Student: The target is a bacterial thioredoxin: MTNEGEKEFPKSFNRLIKESDKPVLVDFFATWCKPCNAVSPTIKKLAKEYKGRILTIKIDIDVKRHVQSRYHVISVPTIMLFWKGEELLRISGAQSYEHYKEQIELHLPKE

The starting minibinder is: QPPFAHIEILAPENPREVVRAFQLLVEEVDLSREELKREFRAFLRRPDEGEEFKREALEIFLEEL

The predicted pose of the binder on its target:
């Protein structure tokens, strides 16, 4: 069992969330997760709405298990917002578009 | 092995945003220039962008490589 790819991913992902010029919204998912698949259109809608203001990415936790452990993602879907390396928001479970939108607006950095 | 396998950017603003995200993902990863080219091409194969967008992203990446 090799850990080289997993070790490099935590370091590289950490660099992205620390140095992105925009807040980073992350959808932690797994392909077997039915609630993840059901909420995916909602996350894509939010990504389009926040285009240019938020960098939105999806991460398959089955492929990146060390990320799951490092960020304490114990269930999927989990939606997190990062800015300057800090976790601003964590939402576990599939939620409505309105709930995600409200929480993102509350926690987005002003300006 | 690749740090960006199964990372997908949704609704990127423009090709440069994709290039910048990838550059940050690989900044501390020890890959050769040929490995970087291969990995970026794979990163671009995600399904939500058209070929012109992807071509522009590749041009930016290669110019800055």
């Amino acid at each position: 069992m090799t850990n080289e790819g997993e070790k490099e991913f935590p370091k590289s992902f950490n660099r992205l969330i620390k140095e992105s010029d925009k807040p980073v919204l992350v959808d932690f998912f797994a392909t077997w997760c039915k609630p993840c698949n059901a909420v995916s259109p909602t996350i894509k809608k939010l990504a389009k709405e926040y285009k240019g203001r938020i960098l939105t990415i999806k991460i398959d936790i089955d492929v990146k298990r060390h990320v799951q452990s490092r960020y304490h993602v114990i269930s999927v879907p989990t939606i997190m917002l990062f800015w300057k390396g800090e976790e601003l928001l964590r939402i576990s479970g599939a939620q409505s578009y309105e709930h995600y939108k409200e929480q993102i607006e509350l926690h987005l950095p002003k300006e | 092995q690749p740090p960006f396998a199964h990372i997908e950017i949704l609704a990127p603003e423009n090709p440069r945003e994709v290039v910048r995200a990838f550059q940050l993902l690989v900044e501390e990863v020890d890959l050769s220039r040929e490995e970087l080219k291969r990995e970026f091409r794979a990163f671009l194969r995600r399904p939500d962008e058209g070929e012109e967008f992807k071509r522009e992203a590749l041009e930016i990446f290669l110019e800055e490589l």

How does it sit?

Tutor: A short binder strand and the loop after it run along a target strand, with binder Glu8 and Leu10 making backbone hydrogen bonds to target Lys58 and Thr56. The binder's first helix rests against target Ser12, Arg15, Leu16 and Glu19. Every structure and outcome here is computed, and nothing is measured.

Student: In the first trial, do the binder swaps Ile7 to Val, Glu13 to Lys and Asp48 to Glu help or harm predicted binding?

Tutor: They harm it. The shorter Val7 loses target Phe9 and only grazes Ile57. The salt bridges from binder positions 13 and 48 to target Lys22 and Lys44 also vanish, so blame is hard to assign.

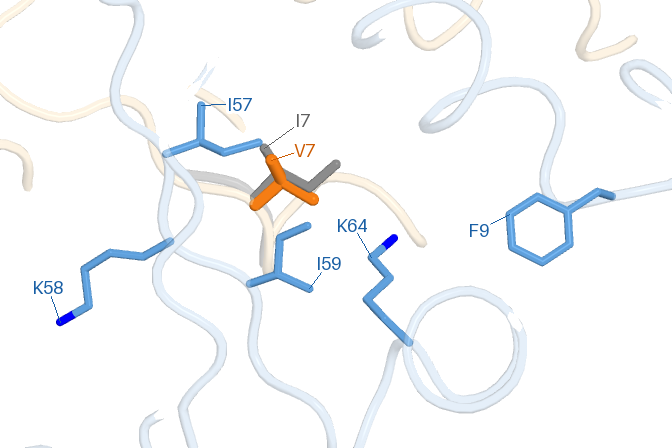
Ile7 to Val near target Phe9 and Ile57, with the old side chain gray, the new orange and target residues blue. Throughout, dashed lines are the polar contacts of just the one model drawn; the discussion ignores those that don't recur across predictions.

Student: With Ala5 to Val and Glu13 to Met, would the modelled grip loosen?

Tutor: Yes, it would. Position 5 makes no steady contact either way. Met13 still touches target Lys51 and Gly52, but being uncharged it cannot bridge to Lys22, a plausible cost.

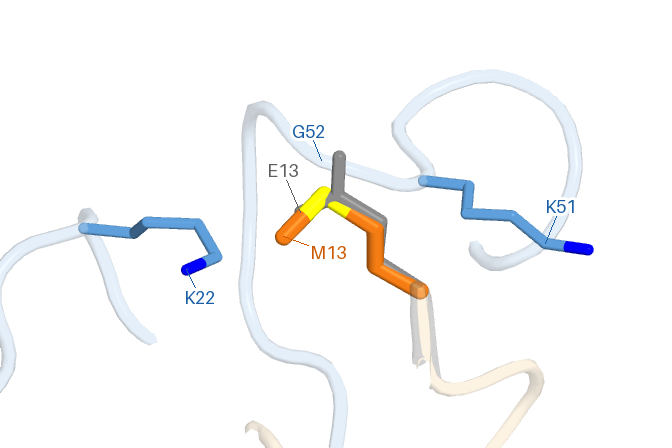
Glu13 to Met beside target Lys22, Lys51 and Gly52.

Student: Suppose we swap Ala11 to Pro and Leu24 to Ile. Is that a predicted upgrade?

Tutor: No, a large downgrade. Pro11 keeps target Ala47 and Lys48, and Ile24 adds a backbone hydrogen bond to target Arg15, but the salt bridges from binder Glu27 and Asp48 go. Proline's rigid ring may strain the loop.

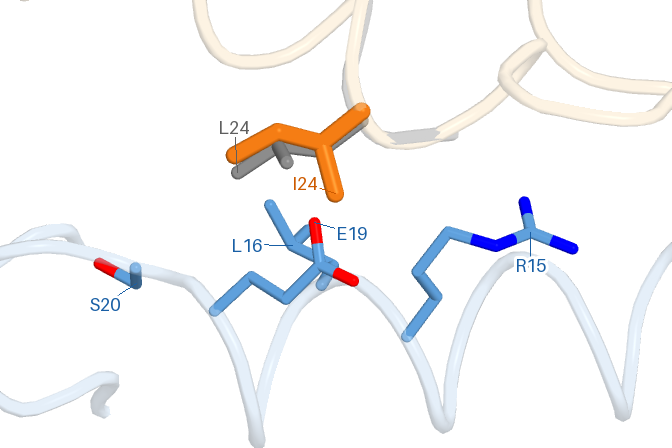
Leu24 to Ile near target Arg15, Leu16 and Glu19.

Student: True or false: Ala5 to Asp, Glu8 to Arg and Leu10 to Phe boost computed affinity.

Tutor: False, it falls. Asp5 finds no partner, and the backbone pairing holds. Phe10 trades target Ala47 for Ile43, perhaps fitting less well, while Arg8 puts a positive charge by target Lys58.

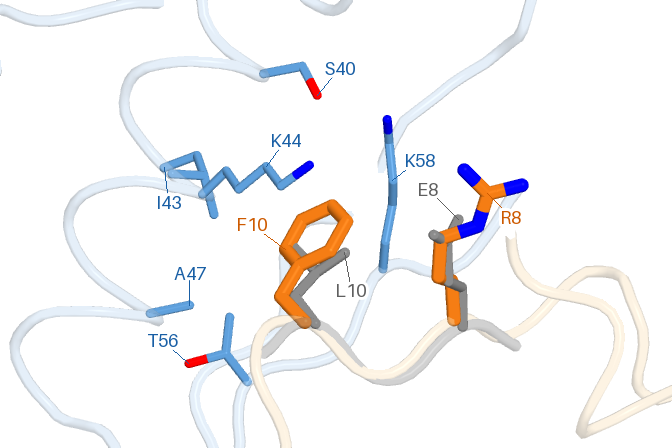
Leu10 to Phe and Glu8 to Arg near target Ile43, Ala47, Thr56 and Lys58.

Student: True or false: Ala5 to Gly, Glu8 to Ala and Glu27 to Met weaken predicted binding.

Tutor: True. Gly5 stays unengaged and Ala8 keeps the backbone bond. Met27 touches target Arg15 without the salt bridge, though the other swaps may also contribute.

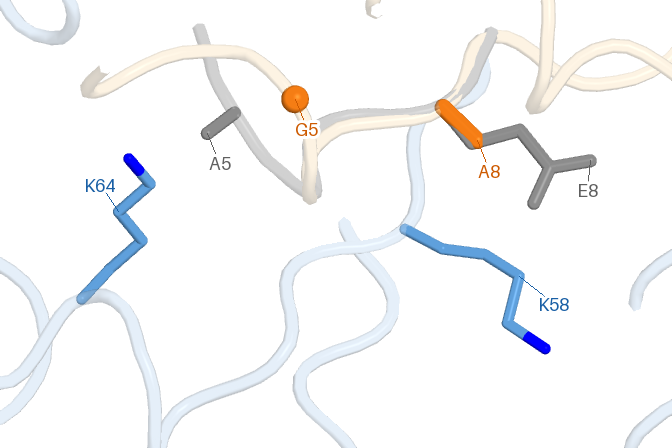
Glu8 to Ala and Ala5 to Gly with target Lys58 and Lys64.

Student: Against the current lead, still the starting design, do Phe4 to Asp, His6 to Met and Asp48 to Tyr improve modelled binding?

Tutor: No, it declines. Met6 keeps target Val63, but Asp4 loses a faint contact with target Lys64 and Tyr48 loses the bridge to Lys44. Binder Ile9 also slips off target Leu55.

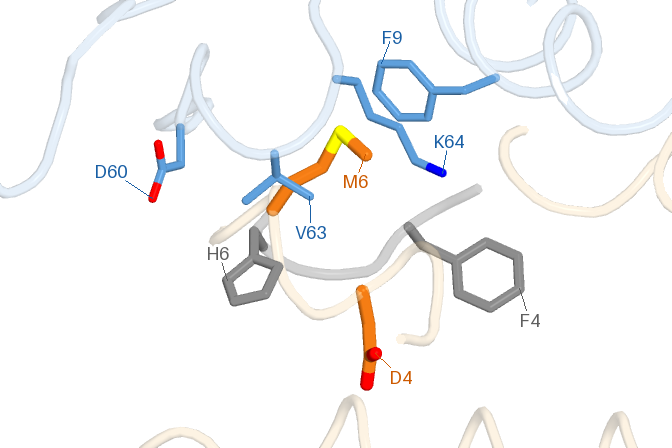
His6 to Met and Phe4 to Asp near target Val63 and Lys64.

Student: Do Ile7 to Leu, Ala11 to Lys and Leu24 to Ile help or harm predicted binding?

Tutor: They help, and this becomes the current lead. Leu7 keeps target Phe9 and Ile57, and Lys11 keeps Ala47 and Lys48. The backbones of binder Ile24 and Leu25 now hydrogen bond to target Arg15, while the Glu27 and Asp48 salt bridges go. Ile24 and those same losses also appeared with Pro11, which makes proline the likelier culprit there.

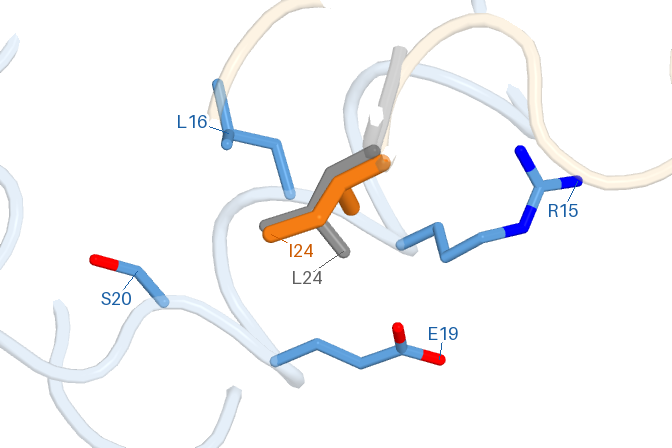
Leu24 to Ile with target Arg15, Leu16, Glu19 and Ser20.

Student: Would Pro12 to Glu and Glu13 to Gln loosen the computed grip?

Tutor: Yes, greatly. The loop's contacts shift: Glu12 takes target Ala47 and Lys48 from binder Lys11, and Gln13 leaves target Lys51 and Gly52 for Leu55, which binder Glu17 loses. Pro12 may have been holding the loop in shape.

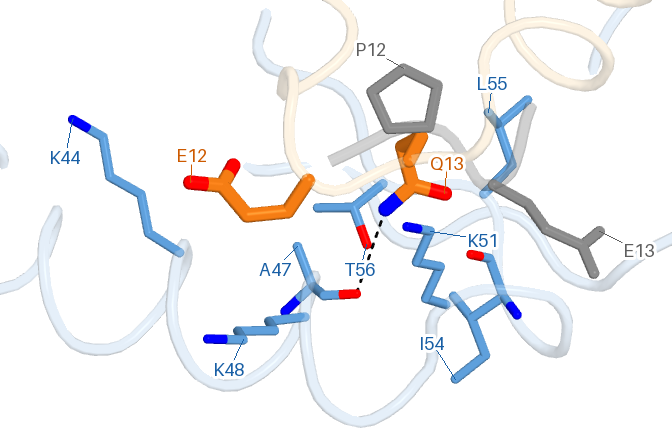
Glu13 to Gln and Pro12 to Glu near target Ala47, Lys48, Lys51 and Leu55.

Student: Would swapping Leu7 to Phe and Ile24 to Met be a predicted upgrade?

Tutor: No, a steep downgrade. Phe7 reaches target Phe13, Leu16 and Ile59 but leaves Phe9, so the ring may be too bulky to sit as leucine does. With Met24, the helix loses its backbone bonds to target Arg15, although binder Glu27 regains its bridge.

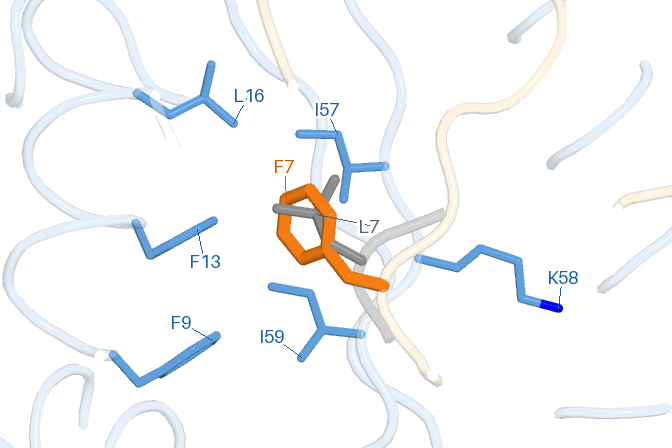
Leu7 to Phe among target Phe9, Phe13, Leu16, Ile57 and Ile59.

Student: True or false: Ile9 to Tyr and Glu39 to Gln raise expected affinity.

Tutor: False, it drops sharply, and the model cannot place the binder reliably. Ile9 lay against target Leu55, whereas Glu39 had no steady contact, so I suspect tyrosine crowds the paired strands.

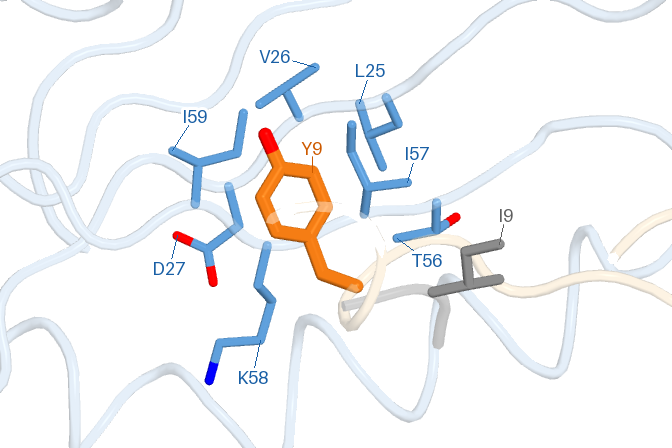
Ile9 to Tyr near target Thr56 and Ile57, with the variant laid onto the earlier design's pose.

Student: True or false: Leu10 to Asp and Lys11 to Asp make a weaker binder in the model.

Tutor: True, far weaker, with no trustworthy pose. The old side chains lay against target Thr56, Lys58, Ala47 and Lys48. Acids might seem suited to those lysines, but short, charged aspartates probably cannot replace the nonpolar contact.

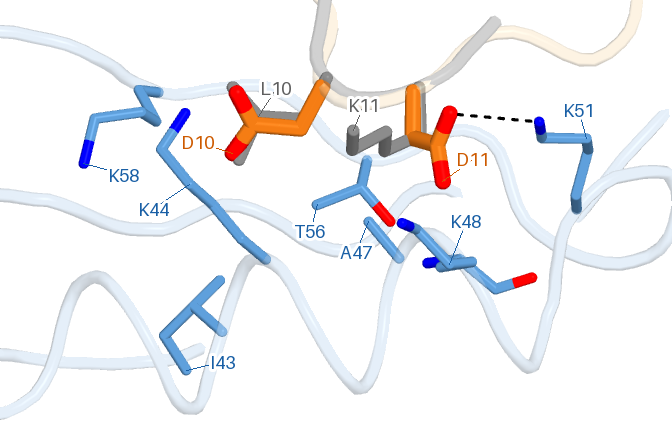
Leu10 to Asp and Lys11 to Asp near target Ala47, Lys48, Thr56 and Lys58.

Student: Compared with the current lead, do Ile9 to Thr, Leu10 to His and Glu13 to Asp improve predicted binding?

Tutor: No, it declines steeply, and the placement is again uncertain. Two greasy side chains that covered target Leu55, Thr56 and Lys58 turn polar, a likely cost, while the acid by target Lys51 shortens.

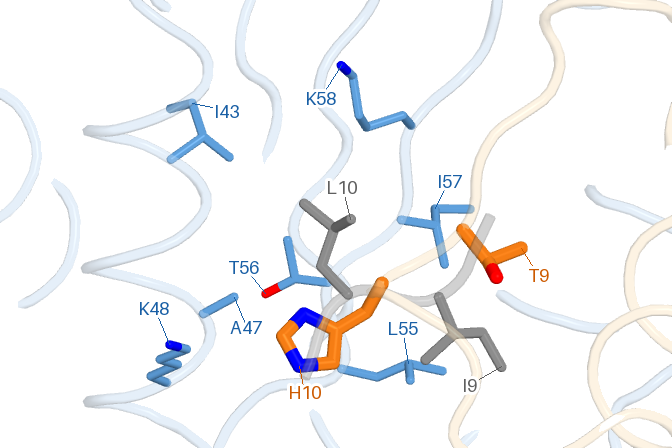
Leu10 to His and Ile9 to Thr near target Leu55, Thr56 and Lys58.

Student: Do Leu7 to Met and Leu25 to Phe help or harm computed binding?

Tutor: They harm it badly. Met7 keeps leucine's partners, and Phe25 adds target Phe9 and Phe13 to Ser12 and Leu16. The contacts don't explain the drop, though crowding is possible.

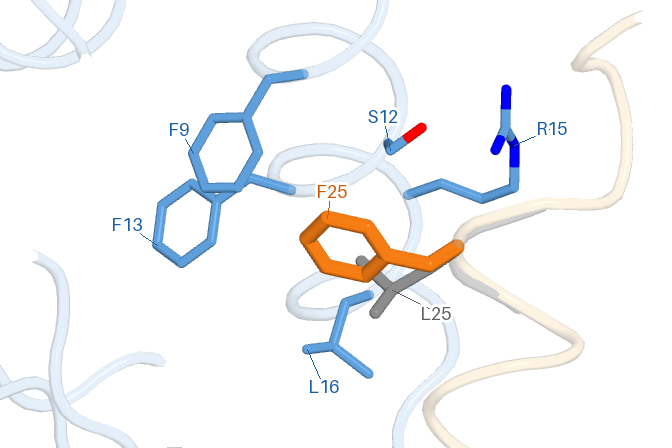
Leu25 to Phe among target Phe9, Ser12, Phe13, Arg15 and Leu16.

Student: Would Pro12 to Arg and Ile24 to Met loosen the predicted grip?

Tutor: Yes, drastically, and no dependable pose emerges. Pro12 only brushed target Lys51, while Ile24 met Arg15, Leu16 and Glu19. Both positions have now changed in other large losses, but never alone, so either could be responsible.

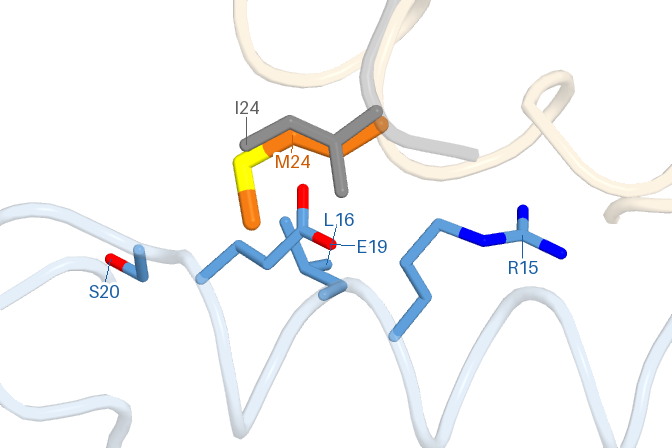
Ile24 to Met near target Arg15, Leu16 and Glu19, with the variant laid onto the earlier design's pose.

Student: Suppose we swap Pro3 to Leu and His6 to Gly. Is that a modelled upgrade?

Tutor: Yes, an upgrade, and the new current lead. Leu3 keeps a backbone bond to target Lys64 and adds contact with target Gly5. Gly6 gives up target Val63 and Lys64 but pairs with the backbone of Asp60, and binder Ala5 bonds to Lys64. Added flexibility may let this end settle. The Asp60 bond also appeared in losing variants, so it is not enough alone.

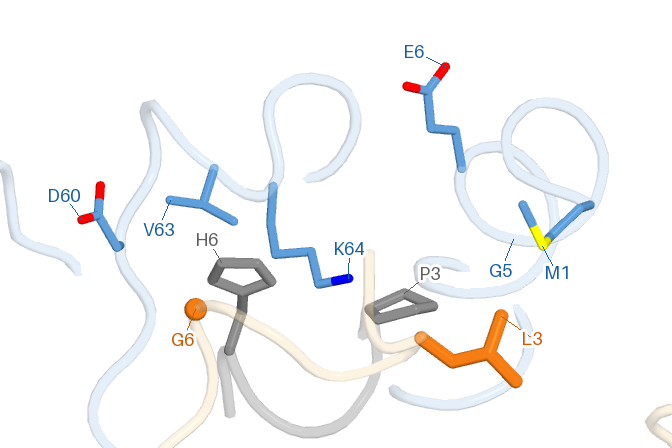
His6 to Gly and Pro3 to Leu near target Gly5, Asp60, Val63 and Lys64.

Student: True or false: Glu8 to His, Glu27 to Ala and Glu28 to Arg boost predicted affinity.

Tutor: False, it stays about level. His8 keeps the backbone bond to target Lys58. Ala27 loosens contact with target Arg15 but removes an acid near target Glu19, while Arg28 brings like charge to Arg15. These effects may cancel.

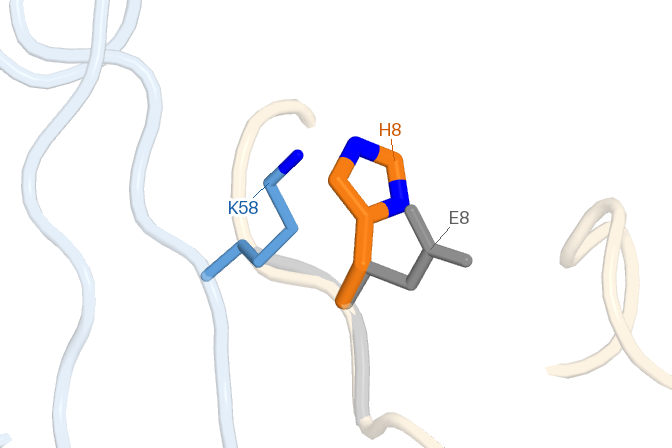
Glu8 to His beside target Lys58.

Student: True or false: Gln1 to Pro, Glu8 to His and Glu28 to Arg weaken computed binding.

Tutor: True, by a lot. Pro1 loses a light touch on target Val63, and His8 keeps its backbone bond. Arg28 again sits near target Arg15, but now binder Ile24 and Leu25 lose their bonds to it. His8 and Arg28 were tolerated in the previous trial, so the difference presumably involves adding Pro1 or retaining Glu27.

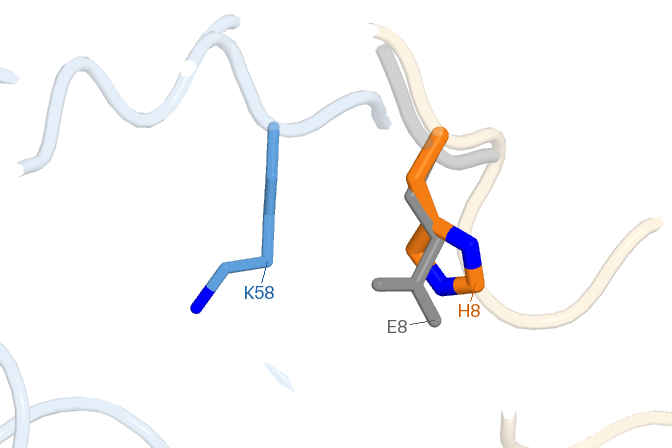
Glu8 to His with target Lys58.

Student: Against the current lead, do Glu8 to His, Val29 to Met and Glu52 to Arg improve expected binding?

Tutor: No, it is on a par, so the lead stays. His8 adds target Phe29, Met29 only skims the target, and Arg52 makes no steady contact. Binder Leu7 gains target Phe13, but Leu3 and Ile9 lose target Gly5 and Leu55, perhaps an even trade.

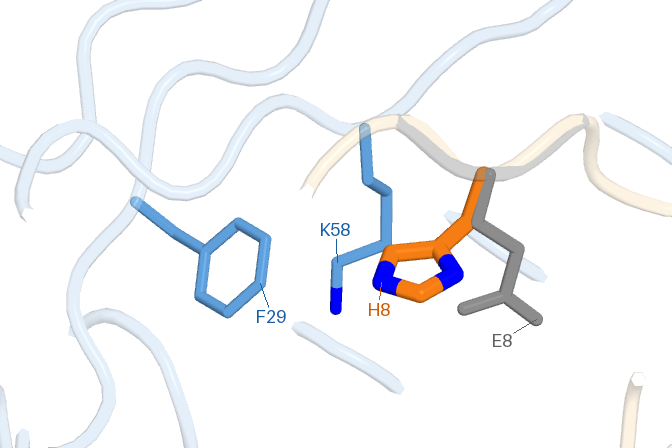
Glu8 to His beside target Phe29 and Lys58.

Student: Which design is best overall?

Tutor: The one carrying Pro3 to Leu, His6 to Gly, Ile7 to Leu, Ala11 to Lys and Leu24 to Ile. It has a confidently modelled interface and is predicted to bind far better than the start: QPLFAGLEILKPENPREVVRAFQILVEEVDLSREELKREFRAFLRRPDEGEEFKREALEIFLEEL

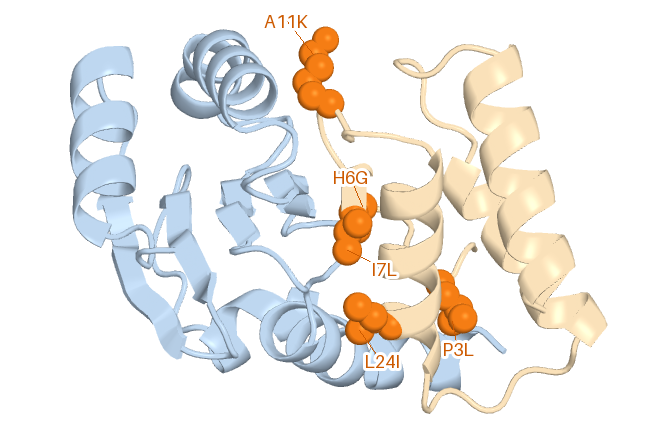
The final complex, with the target pale blue, the binder pale orange and side chains that differ from the start as orange spheres.

Student: So what does this target want from a binder?

Tutor: The predictions favor backbone pairing from binder positions 6, 8 and 10 to target Asp60, Lys58 and Thr56, supported by medium-sized greasy side chains: Leu7 against target Phe9 and Ile57, Ile9 against Leu55, and Leu10 against Thr56 and Lys58. On the helix, they favor Ile24 and Leu25 over target Leu16, with backbone bonds to Arg15.

They also favor Leu3 with Gly6 near the binder's beginning, and Lys11, Pro12 and Glu13 in the loop, while position 8 can accept histidine. They disfavor aromatic rings at 7, 9, 10 and 25, polar residues at 9 and 10, proline at 11 and methionine at 24. Because the swaps come in groups, each preference is an inference.